How can a small protein grip a surface where greasy side chains sit among charged ones? It must cover the former without leaving the latter cut off from water and without partners. That is the problem at this site, built from strand, helix and loop, on a HicB-like antitoxin domain-containing protein from the Microgenomates group.

Target sequence: MRNKINQILSSNLHALLWREERWYVNECIELQLASQGKTKPEALKNLEEAIELYLEDEKVVPPKGYSDIELHNLSDMHSYA

The binder is a nanobody of 119 residues, with three binding loops, CDR1 to CDR3.

Starting sequence: EVQLVESGGGLVQPGGSLTLSCAASGFPLRSGMSAWYRQAPGKKRELVAGIFVSGSTDYMDSVKGRFTISRDNAKNSVYLQMNSLRAEDTAVYYCATAPPFLGKNEEVWGQGTLVTVSS

Every structure and binding effect here is computed rather than measured. Numbering is sequential along each chain, not an antibody scheme, and residues are the binder's unless marked as the target's.

## Variant 1

Consider Y59T, A98W and F101H together. Do they raise, lower or preserve predicted binding? They raise it.

In CDR2, position 59 gives up a backbone hydrogen bond to target R22, while neighboring M60 comes to rest against that arginine. D58 stops packing against target W23. In CDR3, W98 only grazes target Q36, as alanine does, and H101 adds target Y54 to its faint contacts with target Q32 and L33. No single swap can take the credit. All three carry forward as the current lead.

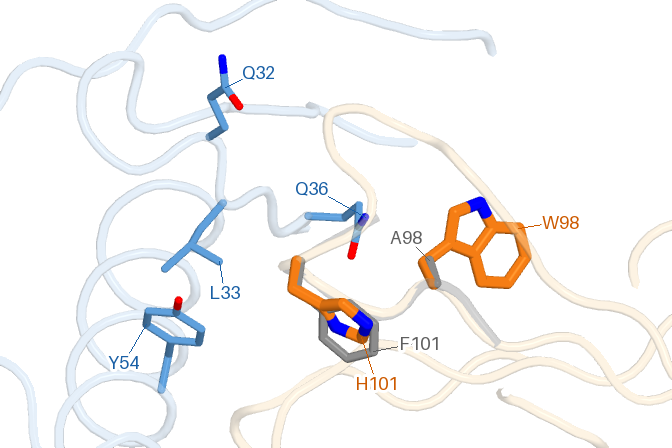
F101H and A98W near target Q32, L33, Q36 and Y54, with old side chains gray, new ones orange and target residues blue. Here and below, any dashes link polar atoms that lie close in one sampled model; a bond that most other predictions lack is treated as absent in the text.

## Variant 2

After V53Y, how well is this nanobody predicted to bind? Probably less well than before.

This CDR2 valine lies against target helix residues N46 and E49. Tyrosine also reaches target A50, but S54 loses its hydrogen bond to target N46, S31 slips off target L53, and H101 replaces P100 against target L33. The ring may be too bulky to fit without disturbing its neighbors. Valine stays.

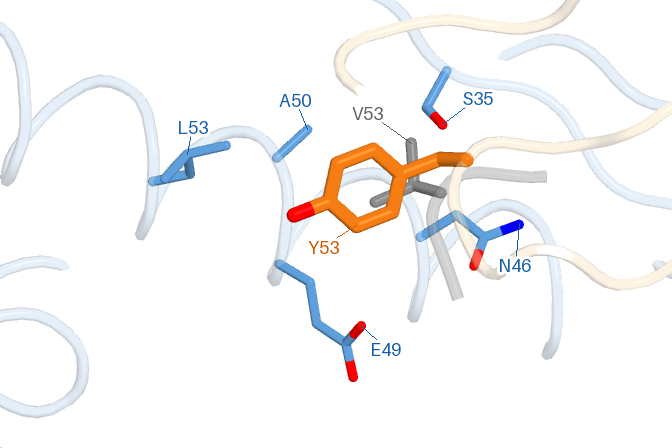
V53Y beside target S35, N46, E49, A50 and L53.

## Variant 3

Could T59L cost the binder some of its modelled grip? No, the grip stays about as before.

Threonine and leucine both merely brush target R22, which suggests that neither side chain contributes much. S31 loses its packing against target L53 at no evident cost. The current lead keeps T59.

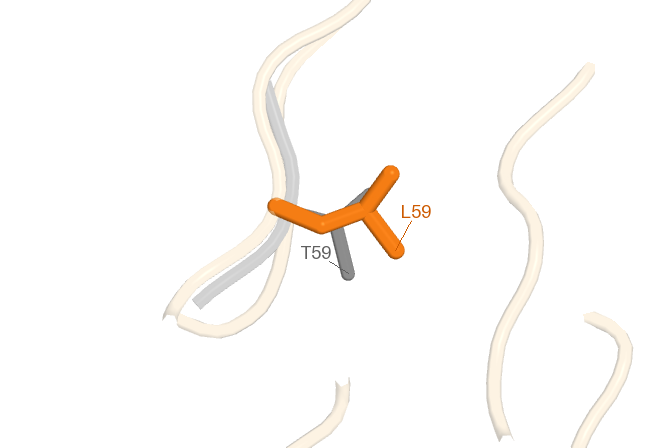
T59L, with no target residue near enough to draw.

## Variant 4

Would you expect P28T with H101W to loosen the binder's hold? No, the predicted hold tightens.

In CDR1, P28 skims target D57, whereas threonine has no lasting partner. W101 still touches target Q32 and L33 only lightly. Elsewhere, R30 gains a salt bridge to target E49 and P100 eases off target A50. The benefit may be indirect, since neither new side chain packs firmly. Both swaps join the current lead.

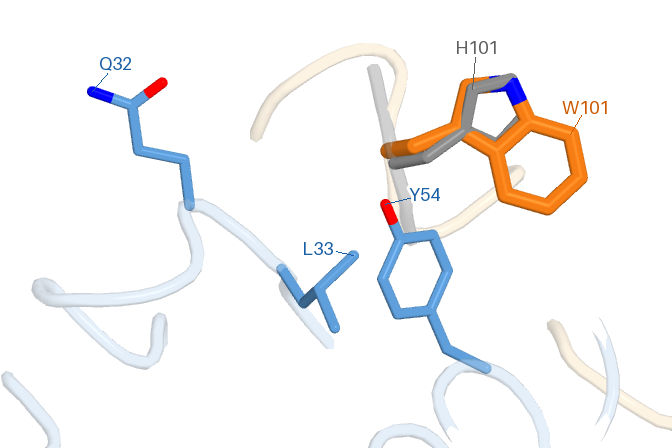
H101W beside target Q32, L33 and Y54.

## Variant 5

Would S31D, G50P and F52M tighten or loosen the computed grip? They loosen it greatly.

In CDR2, F52 covers target W23, Q36, G37 and K38. Methionine meets the same residues, and P50 presses on target W23, which glycine only grazes. In CDR1, D31 stays marginal beside target L53. The binder shifts, however, and R30 and V53 lose their contacts along the target helix. Losing a flat ring or crowding the tryptophan could be responsible. None of these swaps is kept.

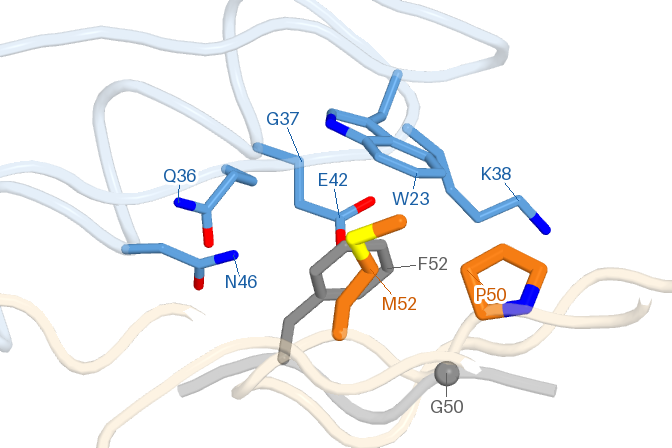
F52M and G50P beside target W23, Q36, G37 and K38.

## Variant 6

Do S31Y, P100F and K104D undermine what the current lead does well? Yes, predicted binding falls.

Unlike serine, Y31 settles against target L53, Y54 and D57, and hydrogen-bonds to target D57 and E58. F100 keeps proline's contacts with target L33 and A34 and adds target Y54. But D104 gives up lysine's packing against target W18, and R30 moves its salt bridge from target E49 to D57. These changes may outweigh the gains, as added contacts need not improve a design. The current lead stands.

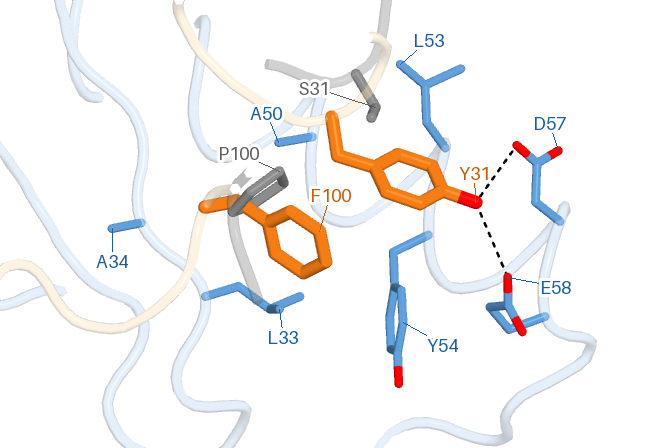
P100F and S31Y beside target L33, A34, L53, Y54, D57 and E58.

## Variant 7

Consider F52D with V53H. Does the pair raise, lower or preserve predicted binding? It lowers it sharply.

No reliable bound arrangement emerges, so there are no new contacts to read. Aspartate puts a charge where a ring covers the target's strands, and histidine brings polar bulk to valine's place against target E49. Either could be costly to bury, and both are dropped.

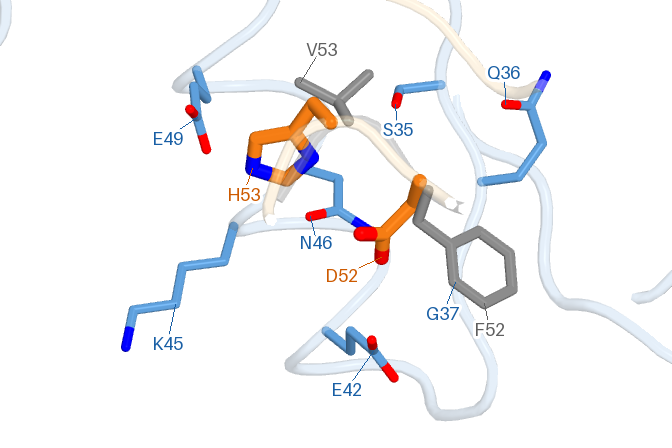
V53H and F52D, laid onto the earlier design's pose, near target Q36, G37, N46 and E49.

## Variant 8

After G50Q and P100H, how well is the binder expected to bind? Probably far less well.

The variant cannot be placed on the target with confidence. In the current lead, G50 leaves room for target W23, while P100 rests on target L33 and shares a backbone hydrogen bond with target A34. Larger polar residues might upset either site. Neither swap survives.

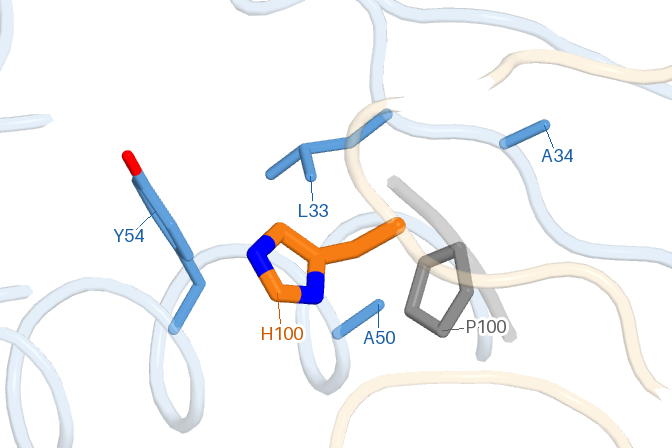
P100H beside target L33, A34, A50 and Y54.

## Variant 9

Could S31R with W101Y cost the binder some grip? No, the predicted grip is about the same.

Where serine hardly reaches the target helix, R31 lies against target L53 and forms a salt bridge with target D57. Y101 skims target Q32 and L33, like tryptophan. A salt bridge often repays little more than the cost of shedding water, which may apply here. The current lead is unchanged.

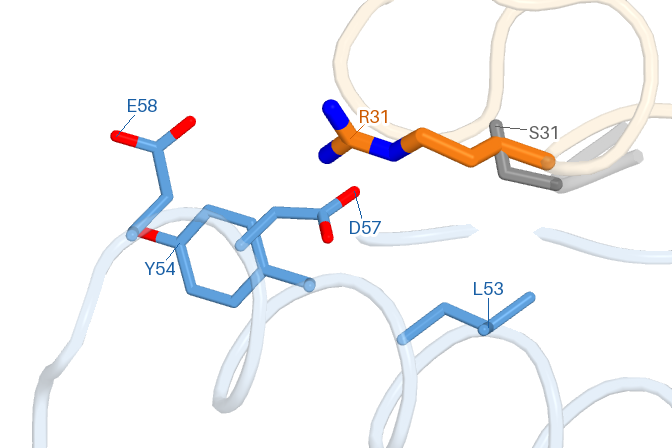
S31R beside target L53, Y54, D57 and E58.

## Variant 10

Would you expect G50F with W98Y to loosen the hold? Yes, the modelled hold is much looser.

F50 bears on target W23, and D58 loses both its packing and its salt bridge with target R22. S54 switches its hydrogen bond from target N46 to E42, while position 98 remains peripheral. Crowding at position 50 is a plausible cause, though the swaps are not separated. Both are discarded.

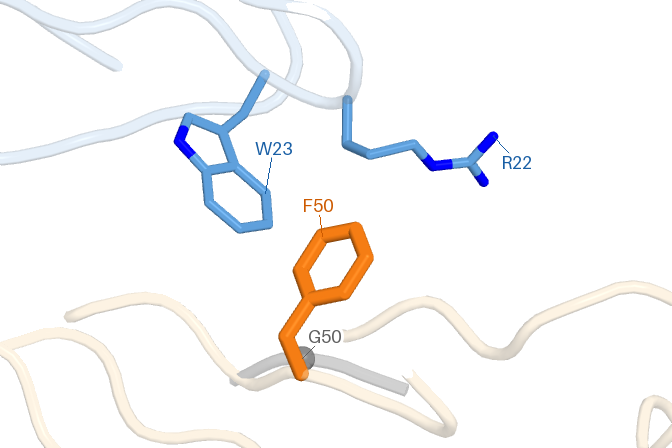
G50F beside target R22 and W23.

## Variant 11

Would F52Y, P100Q and W101M tighten or loosen the predicted grip? They loosen it severely.

No trustworthy complex results. Tyrosine adds a hydroxyl to the ring covering target W23, Q36, G37 and K38, and glutamine removes proline's rigidity beside target L33 and A34. Methionine replaces a ring that makes only glancing contact. The first two look more disruptive, but the blame cannot be divided. All three are left behind.

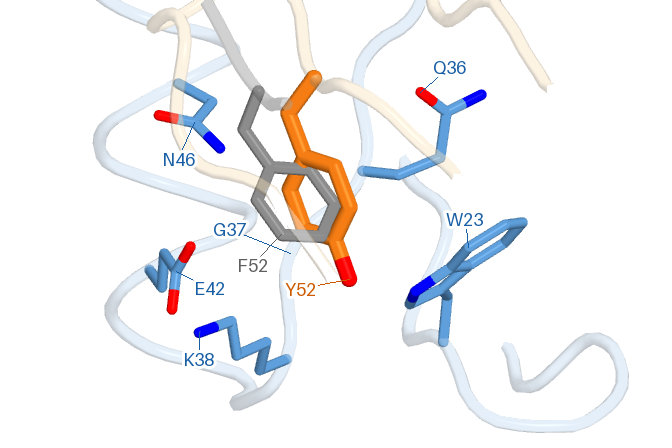
F52Y beside target W23, Q36, G37 and K38.

## Variant 12

Do R30N and V53L undermine the current lead's predicted binding? No, this variant keeps pace.

N30 gives up arginine's salt bridge to target E49 and its packing against target L53. The binder's new leucine extends valine's contact with target E49 to target N46 and A50, although S54 loses a hydrogen bond to target N46. Extra packing may offset the losses, or each swap may matter little. R30 and V53 remain.

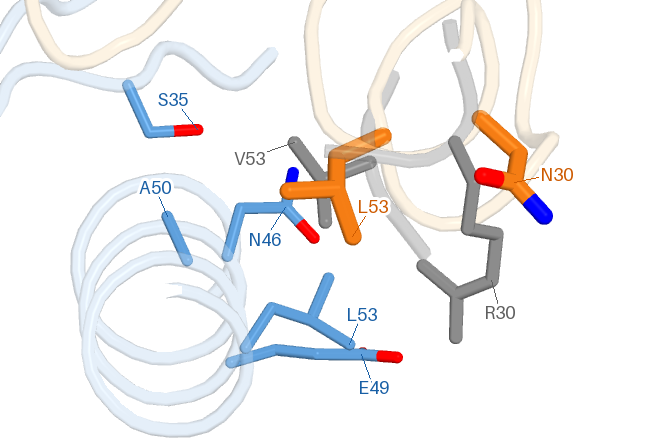
V53L and R30N beside target N46, E49, A50 and L53.

## Variant 13

Consider G50Q alone. Does it raise, lower or preserve computed binding? It lowers it drastically.

This swap is enough to leave the binder without a credible placement. Glycine scarcely touches target W23, yet every variant with proline, phenylalanine or glutamine here fares badly. Its value probably lies in the space it leaves or the backbone shape it allows. G50 stays.

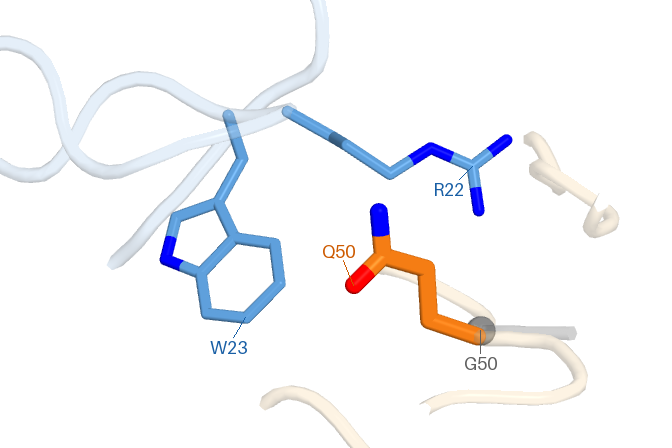
G50Q beside target R22 and W23.

## Variant 14

After F52E, how well is the binder predicted to bind? Probably much less well than before.

Phenylalanine spans target W23, Q36, G37 and K38, whereas the glutamate variant yields no dependable complex. A flexible, charged side chain is presumably a poor substitute for a flat, nonpolar face. The current lead retains F52.

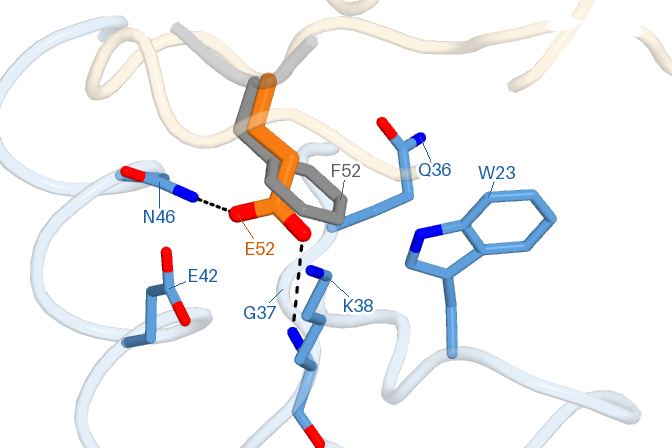
F52E beside target W23, Q36, G37 and K38.

## Variant 15

Could V53T cost the binder some of its grip? Yes, the predicted grip loosens a great deal.

Threonine has nearly valine's shape, keeps the contact with target E49 and adds target N46, so the contacts do not explain the loss. One possibility is that its hydroxyl, replacing a methyl, is partly buried without a hydrogen-bond partner. Valine is kept.

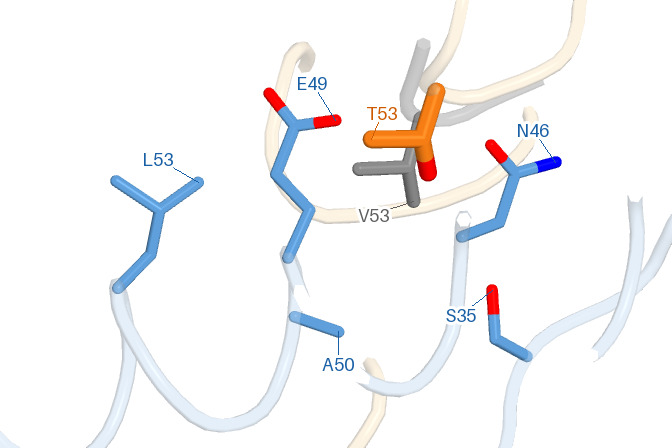
V53T beside target S35, N46, E49, A50 and L53.

## Variant 16

Would you expect S54G to loosen the binder's hold? No, it tightens the modelled hold.

This CDR2 serine hydrogen-bonds to target N46 through both backbone and side chain. Glycine keeps only the backbone bond, and K104 stops packing against target W18. Lost contacts cannot explain a gain, but glycine may let the loop turn with less strain. The swap enters the current lead.

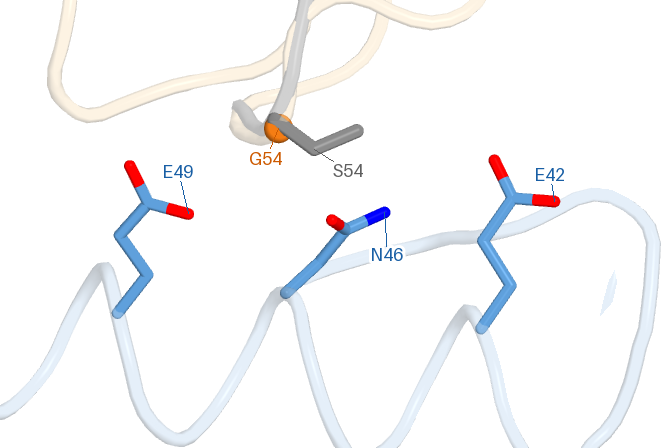
S54G beside target E42, N46 and E49.

## What this target wants

The best design overall carries P28T, S54G, Y59T, A98W and F101W. It is predicted to bind far better than the start, with moderate confidence in the modelled interface.

Final sequence: EVQLVESGGGLVQPGGSLTLSCAASGFTLRSGMSAWYRQAPGKKRELVAGIFVGGSTDTMDSVKGRFTISRDNAKNSVYLQMNSLRAEDTAVYYCATWPPWLGKNEEVWGQGTLVTVSS

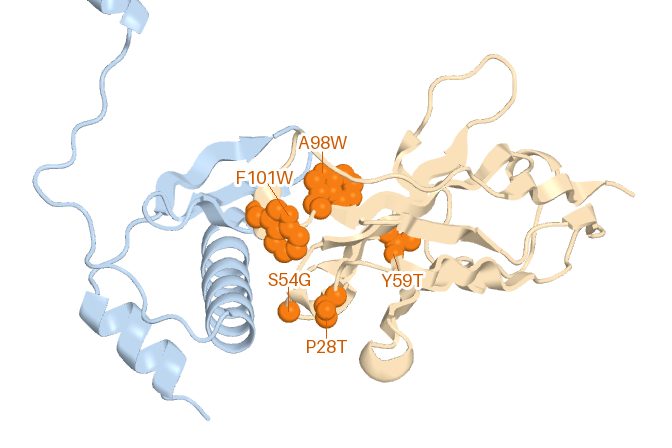
The final complex, with the target pale blue, the binder pale orange and side chains that differ from the start as orange spheres.

The predictions favor an interface centered on CDR2: glycine at 50 beside target W23, phenylalanine at 52 across the target's strands, a modest nonpolar side chain at 53 against the target helix, and glycine at 54. Valine suits position 53, and leucine appears tolerable.

Around this core, M33 and L47 flank target W23, D58 pairs with target R22, and S56 and T57 hydrogen-bond to target E42 and K38, respectively, though no swap tests these positions. P100 meets target L33 and A34 and seems worth keeping, but is never changed alone. Positions 30, 31, 59 and 101 appear to allow some variety.

The predictions disfavor bulk at 50, negative charge at 52, and polar or aromatic side chains at 53, even when a swap adds contacts.